Engineer: The target is a single-stranded DNA-binding protein from Bacteroidales, or possibly one domain of it: MPSINKVILLGHVGKEPDIRYVDQGVCVAQVRLATNEPGYTLANGTQVPERTEWHNVIFWRKLAETVEKYVHTGDAIYVEGKIQSRSYDDKQGITRYITEIWAEDLKLFSSKKDTAPTNG

The starting nanobody, numbered sequentially along its chain, is: EVQLVESGGGLVQAGGSLRLFCAASGFPVSRSDMAWLRQAPGKRREWVALILRSGLALYADSVKDRFTISRDNAKNTVSLQMNSLKPEDTAIYFCARFSKGGGILWGQGTQVTVSS

In silico complex, binder last:
């Protein structure tokens, strides 16, 4: 049976990426990415405020190394990836569910001051 | 040899239109994810429009329904049609090409100035 698991996000980085190196030096980066839905006014004059949705984006290997070098709080980034849901038991034995976006592509729109990300 | 050269910028009154062009050399735009970015004086560079190699086009909320990104594979160009221009659209506009792994190439930019 054919299926599709694809996510496209373009948003802003909420805090400095969490970088770690695991098994045999593999880089892993976790980014908290915010996307906004703009506010609007209903016909009766009621204001609906903007809303922010937070995404837990995981980068691996070369993409994670790019995140480590170039991605900072406030930066706009584009991510393609797939949804990966998992569970774990917390310290109180309660099952918790986490939804992650495992990134497959990254596009940077801003760079370190006065340094473009890779040219060419 | 990989290059992007923007053109078509200029001075326009609010409510007017401009069409920007980006000539690419050294790679095919048909197989690339391409974008327009802009940078207003004293502001950070921001994305404006993105066209994926699949043909999917995405727009920043501030330009949605006013700007259209497209590419001409035969001429190896990307363009940005900008309608209903506002003073806040005043910026240097850059064409950009993305590669896997986050790589980016952009040109020197073309100035767009929208007078009130």

Analyst: All structures and binding outcomes here are computed predictions, not measurements.

Engineer: What do F98L and K100N do in the binder's CDR3?

Analyst: The design ranks better and becomes the current lead. Leu98 packs against target Lys107 and Phe109, as phenylalanine did. Lys100 had no stable partner, whereas Asn100 rests against target Asp105 and hydrogen-bonds to Lys107. Binder Gly101 gains a backbone hydrogen bond with target Leu106, and binder Ile104 now meets target Leu108 and Phe109. The loop seems better seated, though neither mutation can take sole credit.

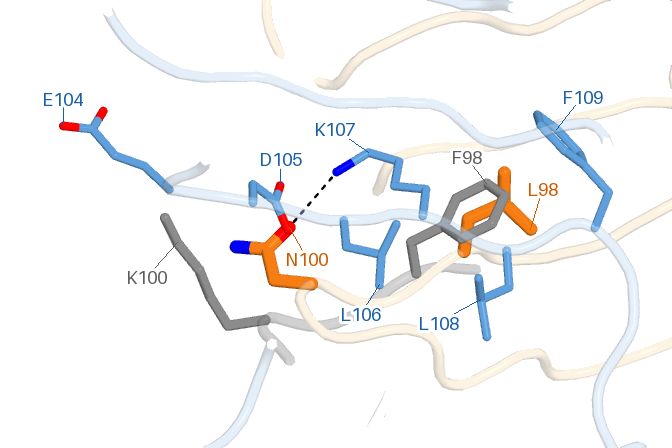
F98L and K100N beside target residues Asp105 to Phe109, with old side chains gray, new ones orange and the target blue. The close-ups each come from a single predicted structure, whose polar contacts are dashed; the description keeps to bonds found in a majority of the models.

Engineer: Building on that, what about L56F in CDR2 with L98Y?

Analyst: Predicted affinity decreases sharply. Phe56 loses leucine's faint contact with target Ile8. Tyr98 keeps leucine's partners and hydrogen-bonds to the target's Leu108 backbone, but the binder shifts. Its Asn100 leaves target Asp105, and its Gly101 and Gly102 lose their backbone bonds to target Leu106, which probably outweighs the new bond.

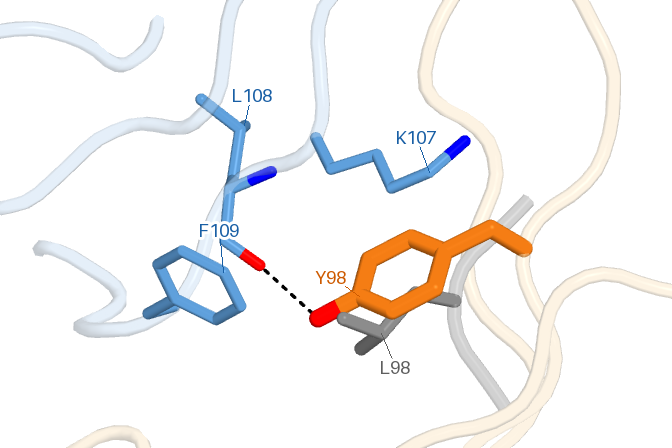
L98Y with target Lys107, Leu108 and Phe109.

Engineer: And L105S in CDR3?

Analyst: It is predicted to be tolerated, ranking about level, so the current lead stays. Neither leucine nor serine holds a contact here, although neighboring Ile104 slips off target Leu108.

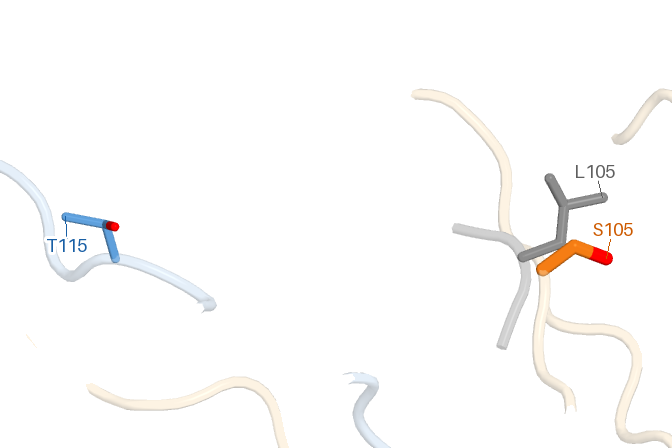
L105S near target Thr115.

Engineer: Does N100T change anything?

Analyst: It ranks worse. Threonine still lies against target Asp105, but hydrogen-bonds to it instead of to Lys107. Asparagine's longer amide side chain may be better placed to reach the lysine.

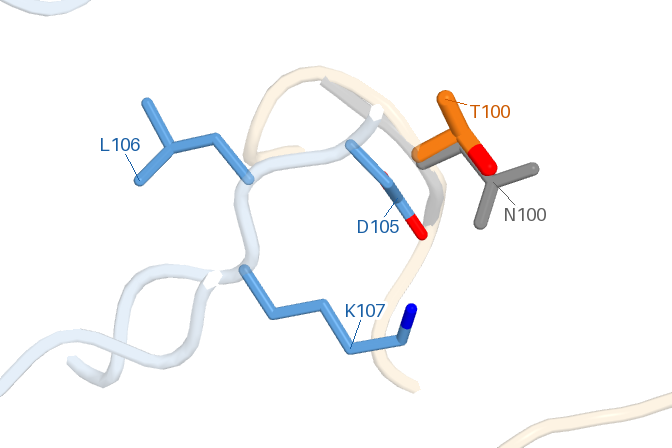
N100T with target Asp105, Leu106 and Lys107.

Engineer: How does G101I fare?

Analyst: Predicted affinity decreases. Gly101 bonded through its backbone to Asp105 and Leu106 in a target strand, while isoleucine only grazes target Thr66 and Tyr70. Binder Asn100 also loses its packing on Asp105, and Gly102 its bond to Leu106. New contacts, including a backbone bond from binder Ser99 to target Leu108, do not compensate. Glycine's small size and flexibility probably let the loop lie close to the strand.

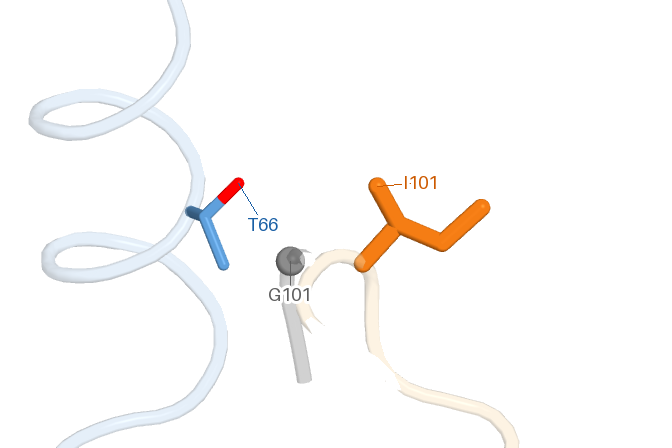
G101I near target Thr66, with the old binder laid onto the new pose.

Engineer: Suppose G101I comes with G102Q.

Analyst: That design ranks far worse than the current lead. Both glycines bonded to the target's Leu106 backbone, and with both replaced, no reliable binding mode emerges. The drop exceeds that of G101I alone, suggesting that glutamine adds to the harm.

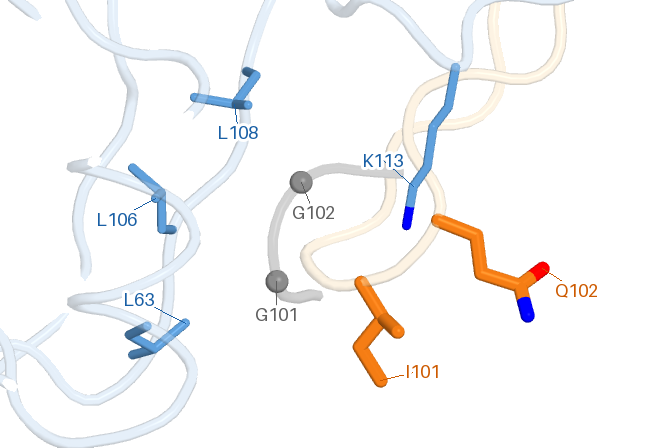
G101I and G102Q laid onto the earlier pose, with target Leu63, Leu106, Leu108 and Lys113.

Engineer: What about N100K with I104P?

Analyst: The pair is predicted to be damaging. Lys100 stays against target Asp105 but lacks the hydrogen bond to Lys107. Ile104 packed against target Leu108, Phe109 and Ser110, whereas proline merely brushes Leu108 and Ser110. The binder moves, and its Gly102 loses its backbone bond. Either mutation could be responsible.

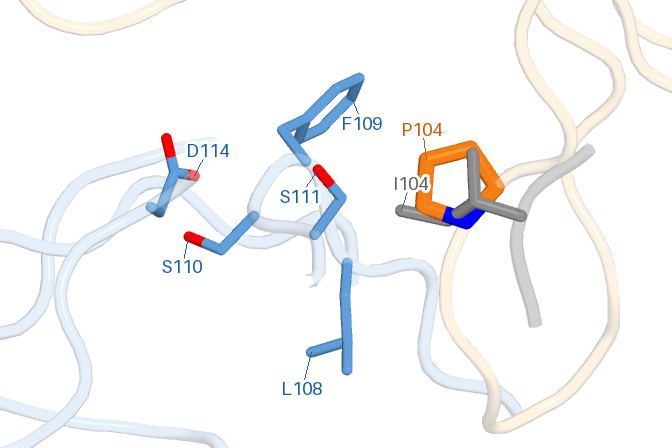
I104P with target Leu108, Phe109, Ser110, Ser111 and Asp114.

Engineer: And D33S in CDR1, together with G101E?

Analyst: Predicted affinity falls steeply, and the binder's placement becomes uncertain. Asp33 formed a salt bridge with target Lys107, despite lying near the like-charged Asp105 of the target. Serine cannot supply that charge, and glutamate replaces a glycine that bonded to the strand, so both may contribute.

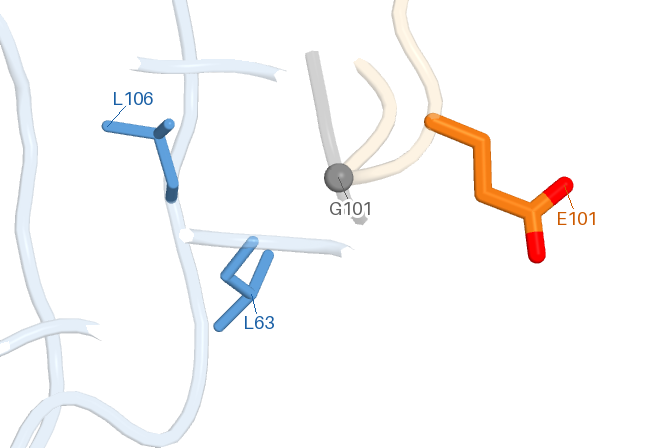
G101E laid onto the earlier pose, with target Leu63 and Leu106.

Engineer: What does G101M do by itself?

Analyst: It ranks worse. Methionine gives up glycine's backbone bonds for glancing contacts with target Tyr70 and Leu108. The pose changes, binder Asn100 moves from target Asp105 to Leu106, and binder Gly102 loses its bond. Even an unbranched, flexible side chain seems too bulky here.

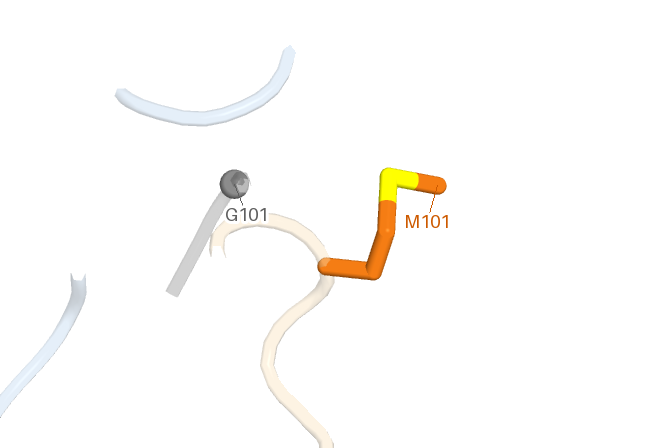
G101M, with the old binder laid onto the new pose and no target residue close enough to draw.

Engineer: How about D33W with S99V?

Analyst: This combination is predicted to be severely damaging, with no dependable pose. Tryptophan puts a large neutral ring where aspartate paired with target Lys107, while Ser99 only skimmed target Leu106 and Lys107. Losing the salt bridge is a plausible cause, but valine's share is unknown.

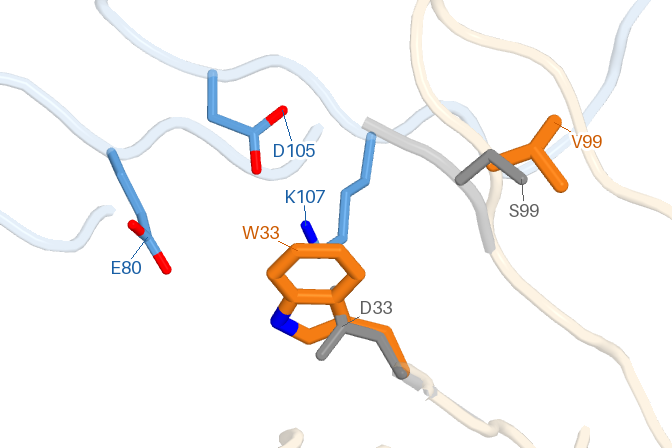
D33W and S99V laid onto the earlier pose, with target Glu80, Asp105 and Lys107.

Engineer: What happens with L58I in CDR2 and I104Y?

Analyst: The design ranks much worse, and its docking is too uncertain to read new contacts. Leu58 lay against target Tyr78, and Ile104 against target Leu108 to Ser110. Changing side-chain shape at two packing sites may spoil the fit at either.

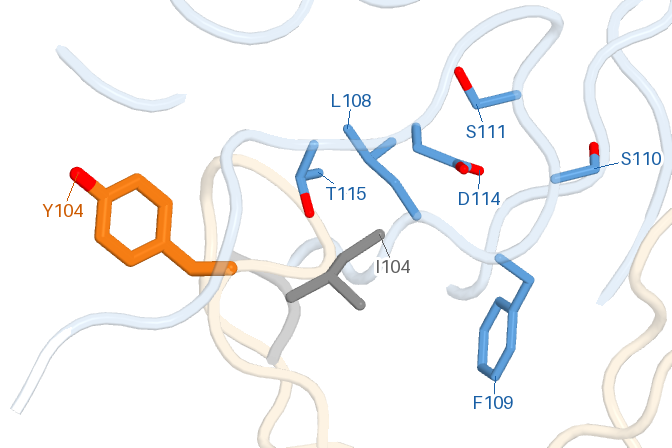
I104Y with target Leu108, Phe109, Ser110, Ser111, Asp114 and Thr115.

Engineer: And L98T with G102L?

Analyst: Predicted affinity goes down. Thr98 keeps target Lys107 and hydrogen-bonds to the Leu108 backbone, but loses leucine's contact with Phe109. Leu102 lacks glycine's bond to target Leu106 and finds no lasting partner. Binder Ile104 also leaves target Leu108. Gains elsewhere, including a bond from binder Gly101 to target Thr66, apparently fall short.

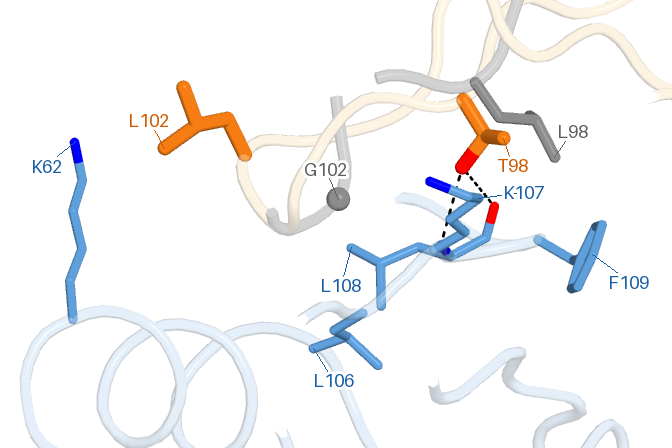
L98T and G102L with target Lys62 and Leu106 to Phe109.

Engineer: What about I104S alone?

Analyst: It ranks worse. Serine trades isoleucine's packing for a hydrogen bond to the target's Leu108 backbone, which binder Ser99 now bonds to as well. However, binder Gly101 and Gly102 let go of target Leu106, and Asn100 leaves Asp105. Isoleucine's hydrophobic bulk probably helps position the whole loop.

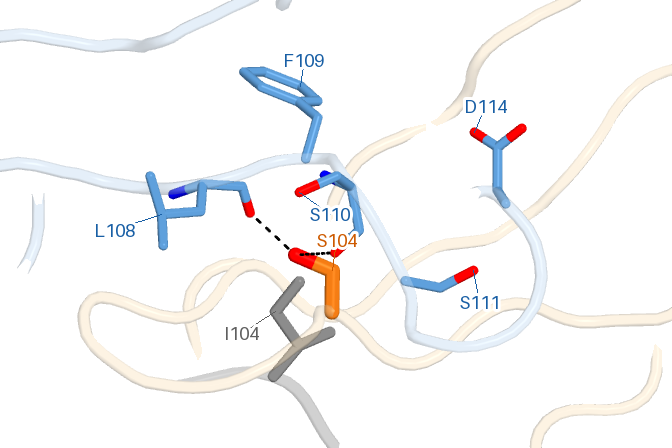
I104S with target Leu108, Phe109, Ser110, Ser111 and Asp114.

Engineer: How do G102A and L105A compare with the current lead?

Analyst: They are predicted to be damaging. Ala102 loses the backbone bond to target Leu106 and only grazes Leu108, while binder position 105 still has no stable partner. Binder Asn100 and Ile104 lose packing too. Since L105S is tolerated, G102A is the likelier cause, although it is not isolated.

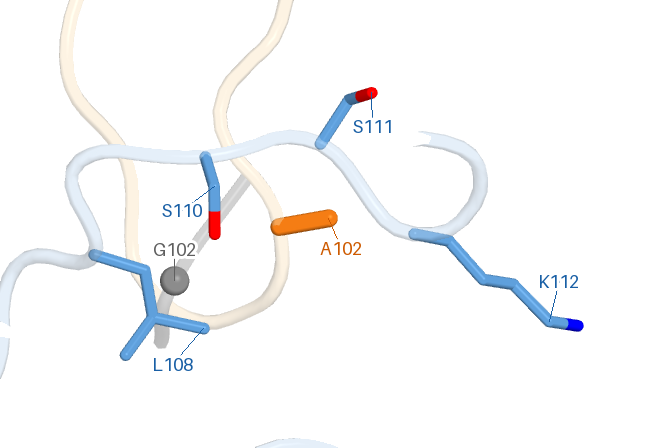
G102A near target Leu108, Ser110, Ser111 and Lys112, with the old binder laid onto the new pose.

Engineer: Back in CDR2, what does L56S do?

Analyst: Predicted affinity decreases. The light touch on target Ile8 disappears, as does binder Gly102's backbone bond. The local contacts do not explain that distant effect.

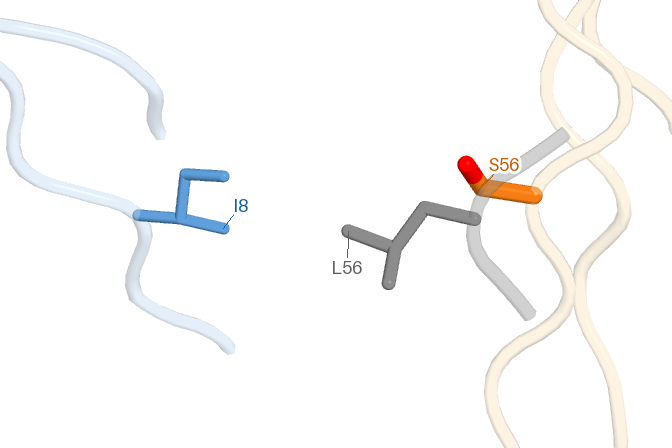
L56S beside target Ile8.

Engineer: And D33S with G101N?

Analyst: It ranks far worse, without a trustworthy pose. As with D33S and G101E, the charge that paired with target Lys107 and a strand-binding glycine go together. The drop is large with neutral asparagine too, so glutamate's charge is probably not the whole explanation for that earlier result.

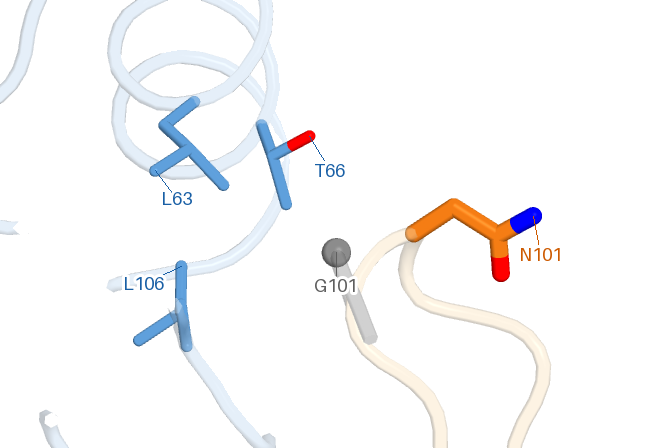
G101N with target Leu63, Thr66 and Leu106.

Engineer: What about L56I with L58F?

Analyst: This design ranks better and becomes the current lead. Ile56 has no persistent contact where leucine brushed target Ile8. Phe58 lightly touches target Ile8 and Tyr78, where leucine packed against Tyr78. These contacts explain neither the gain nor which mutation supplies it.

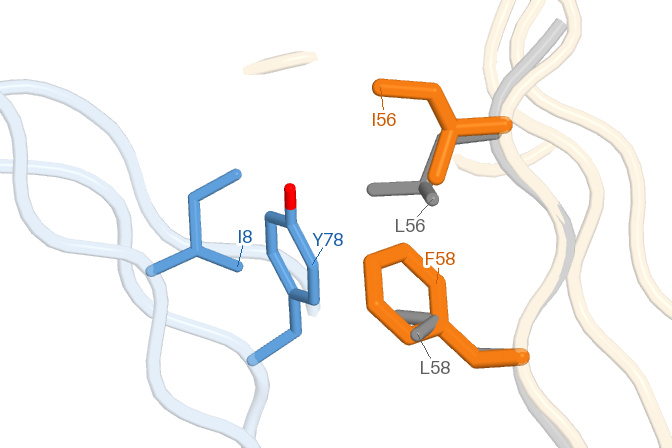
L56I and L58F with target Ile8 and Tyr78.

Engineer: On that background, how does S99F do?

Analyst: It is predicted to be advantageous and is kept. Like serine, phenylalanine only skims target Leu106 and Lys107, so the contacts give no clear reason.

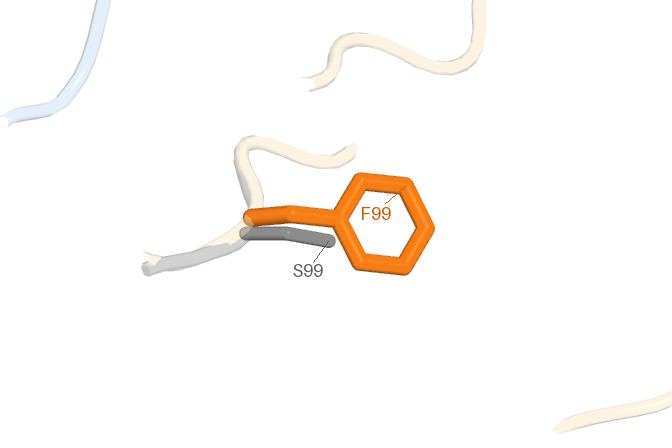
S99F, with no target residue close enough to draw.

Engineer: Which design is best overall?

Analyst: The one carrying L56I, L58F, F98L, S99F and K100N. It ranks far better than the start, with moderate confidence in its predicted interface: EVQLVESGGGLVQAGGSLRLFCAASGFPVSRSDMAWLRQAPGKRREWVALILRSGIAFYADSVKDRFTISRDNAKNTVSLQMNSLKPEDTAIYFCARLFNGGGILWGQGTQVTVSS

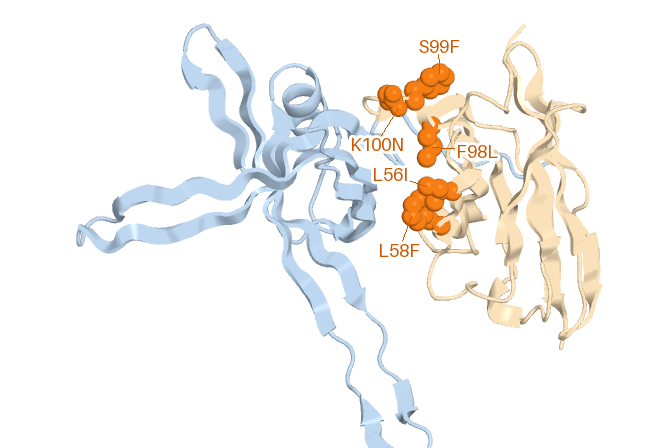
The final complex, with the target pale blue, the binder pale orange and side chains that differ from the start as orange spheres.

Engineer: What does this target want from a binder?

Analyst: The predictions favor a CDR3 lying along target Asp105 to Ser110. That means asparagine at binder position 100 to hydrogen-bond with Lys107, glycines at 101 and 102 for backbone bonds to Leu106, and aliphatic Leu98 and Ile104 against Phe109.

Around that loop, binder Leu37, Trp47 and Trp106 also cover target Phe109, and binder Leu50 and Leu52 meet target Tyr78. Binder Asp33 and Arg45 form salt bridges with target Lys107 and Asp114, respectively, though Asp33 is never changed alone and Arg45 is untested. Phe99 and the Ile56–Phe58 pair are favored for unclear reasons, while binder position 105 tolerates serine.

The predictions argue against replacing either glycine, putting serine at binder position 56 or 104, and accepting a new hydrogen bond at the cost of the backbone pairing with target Leu106.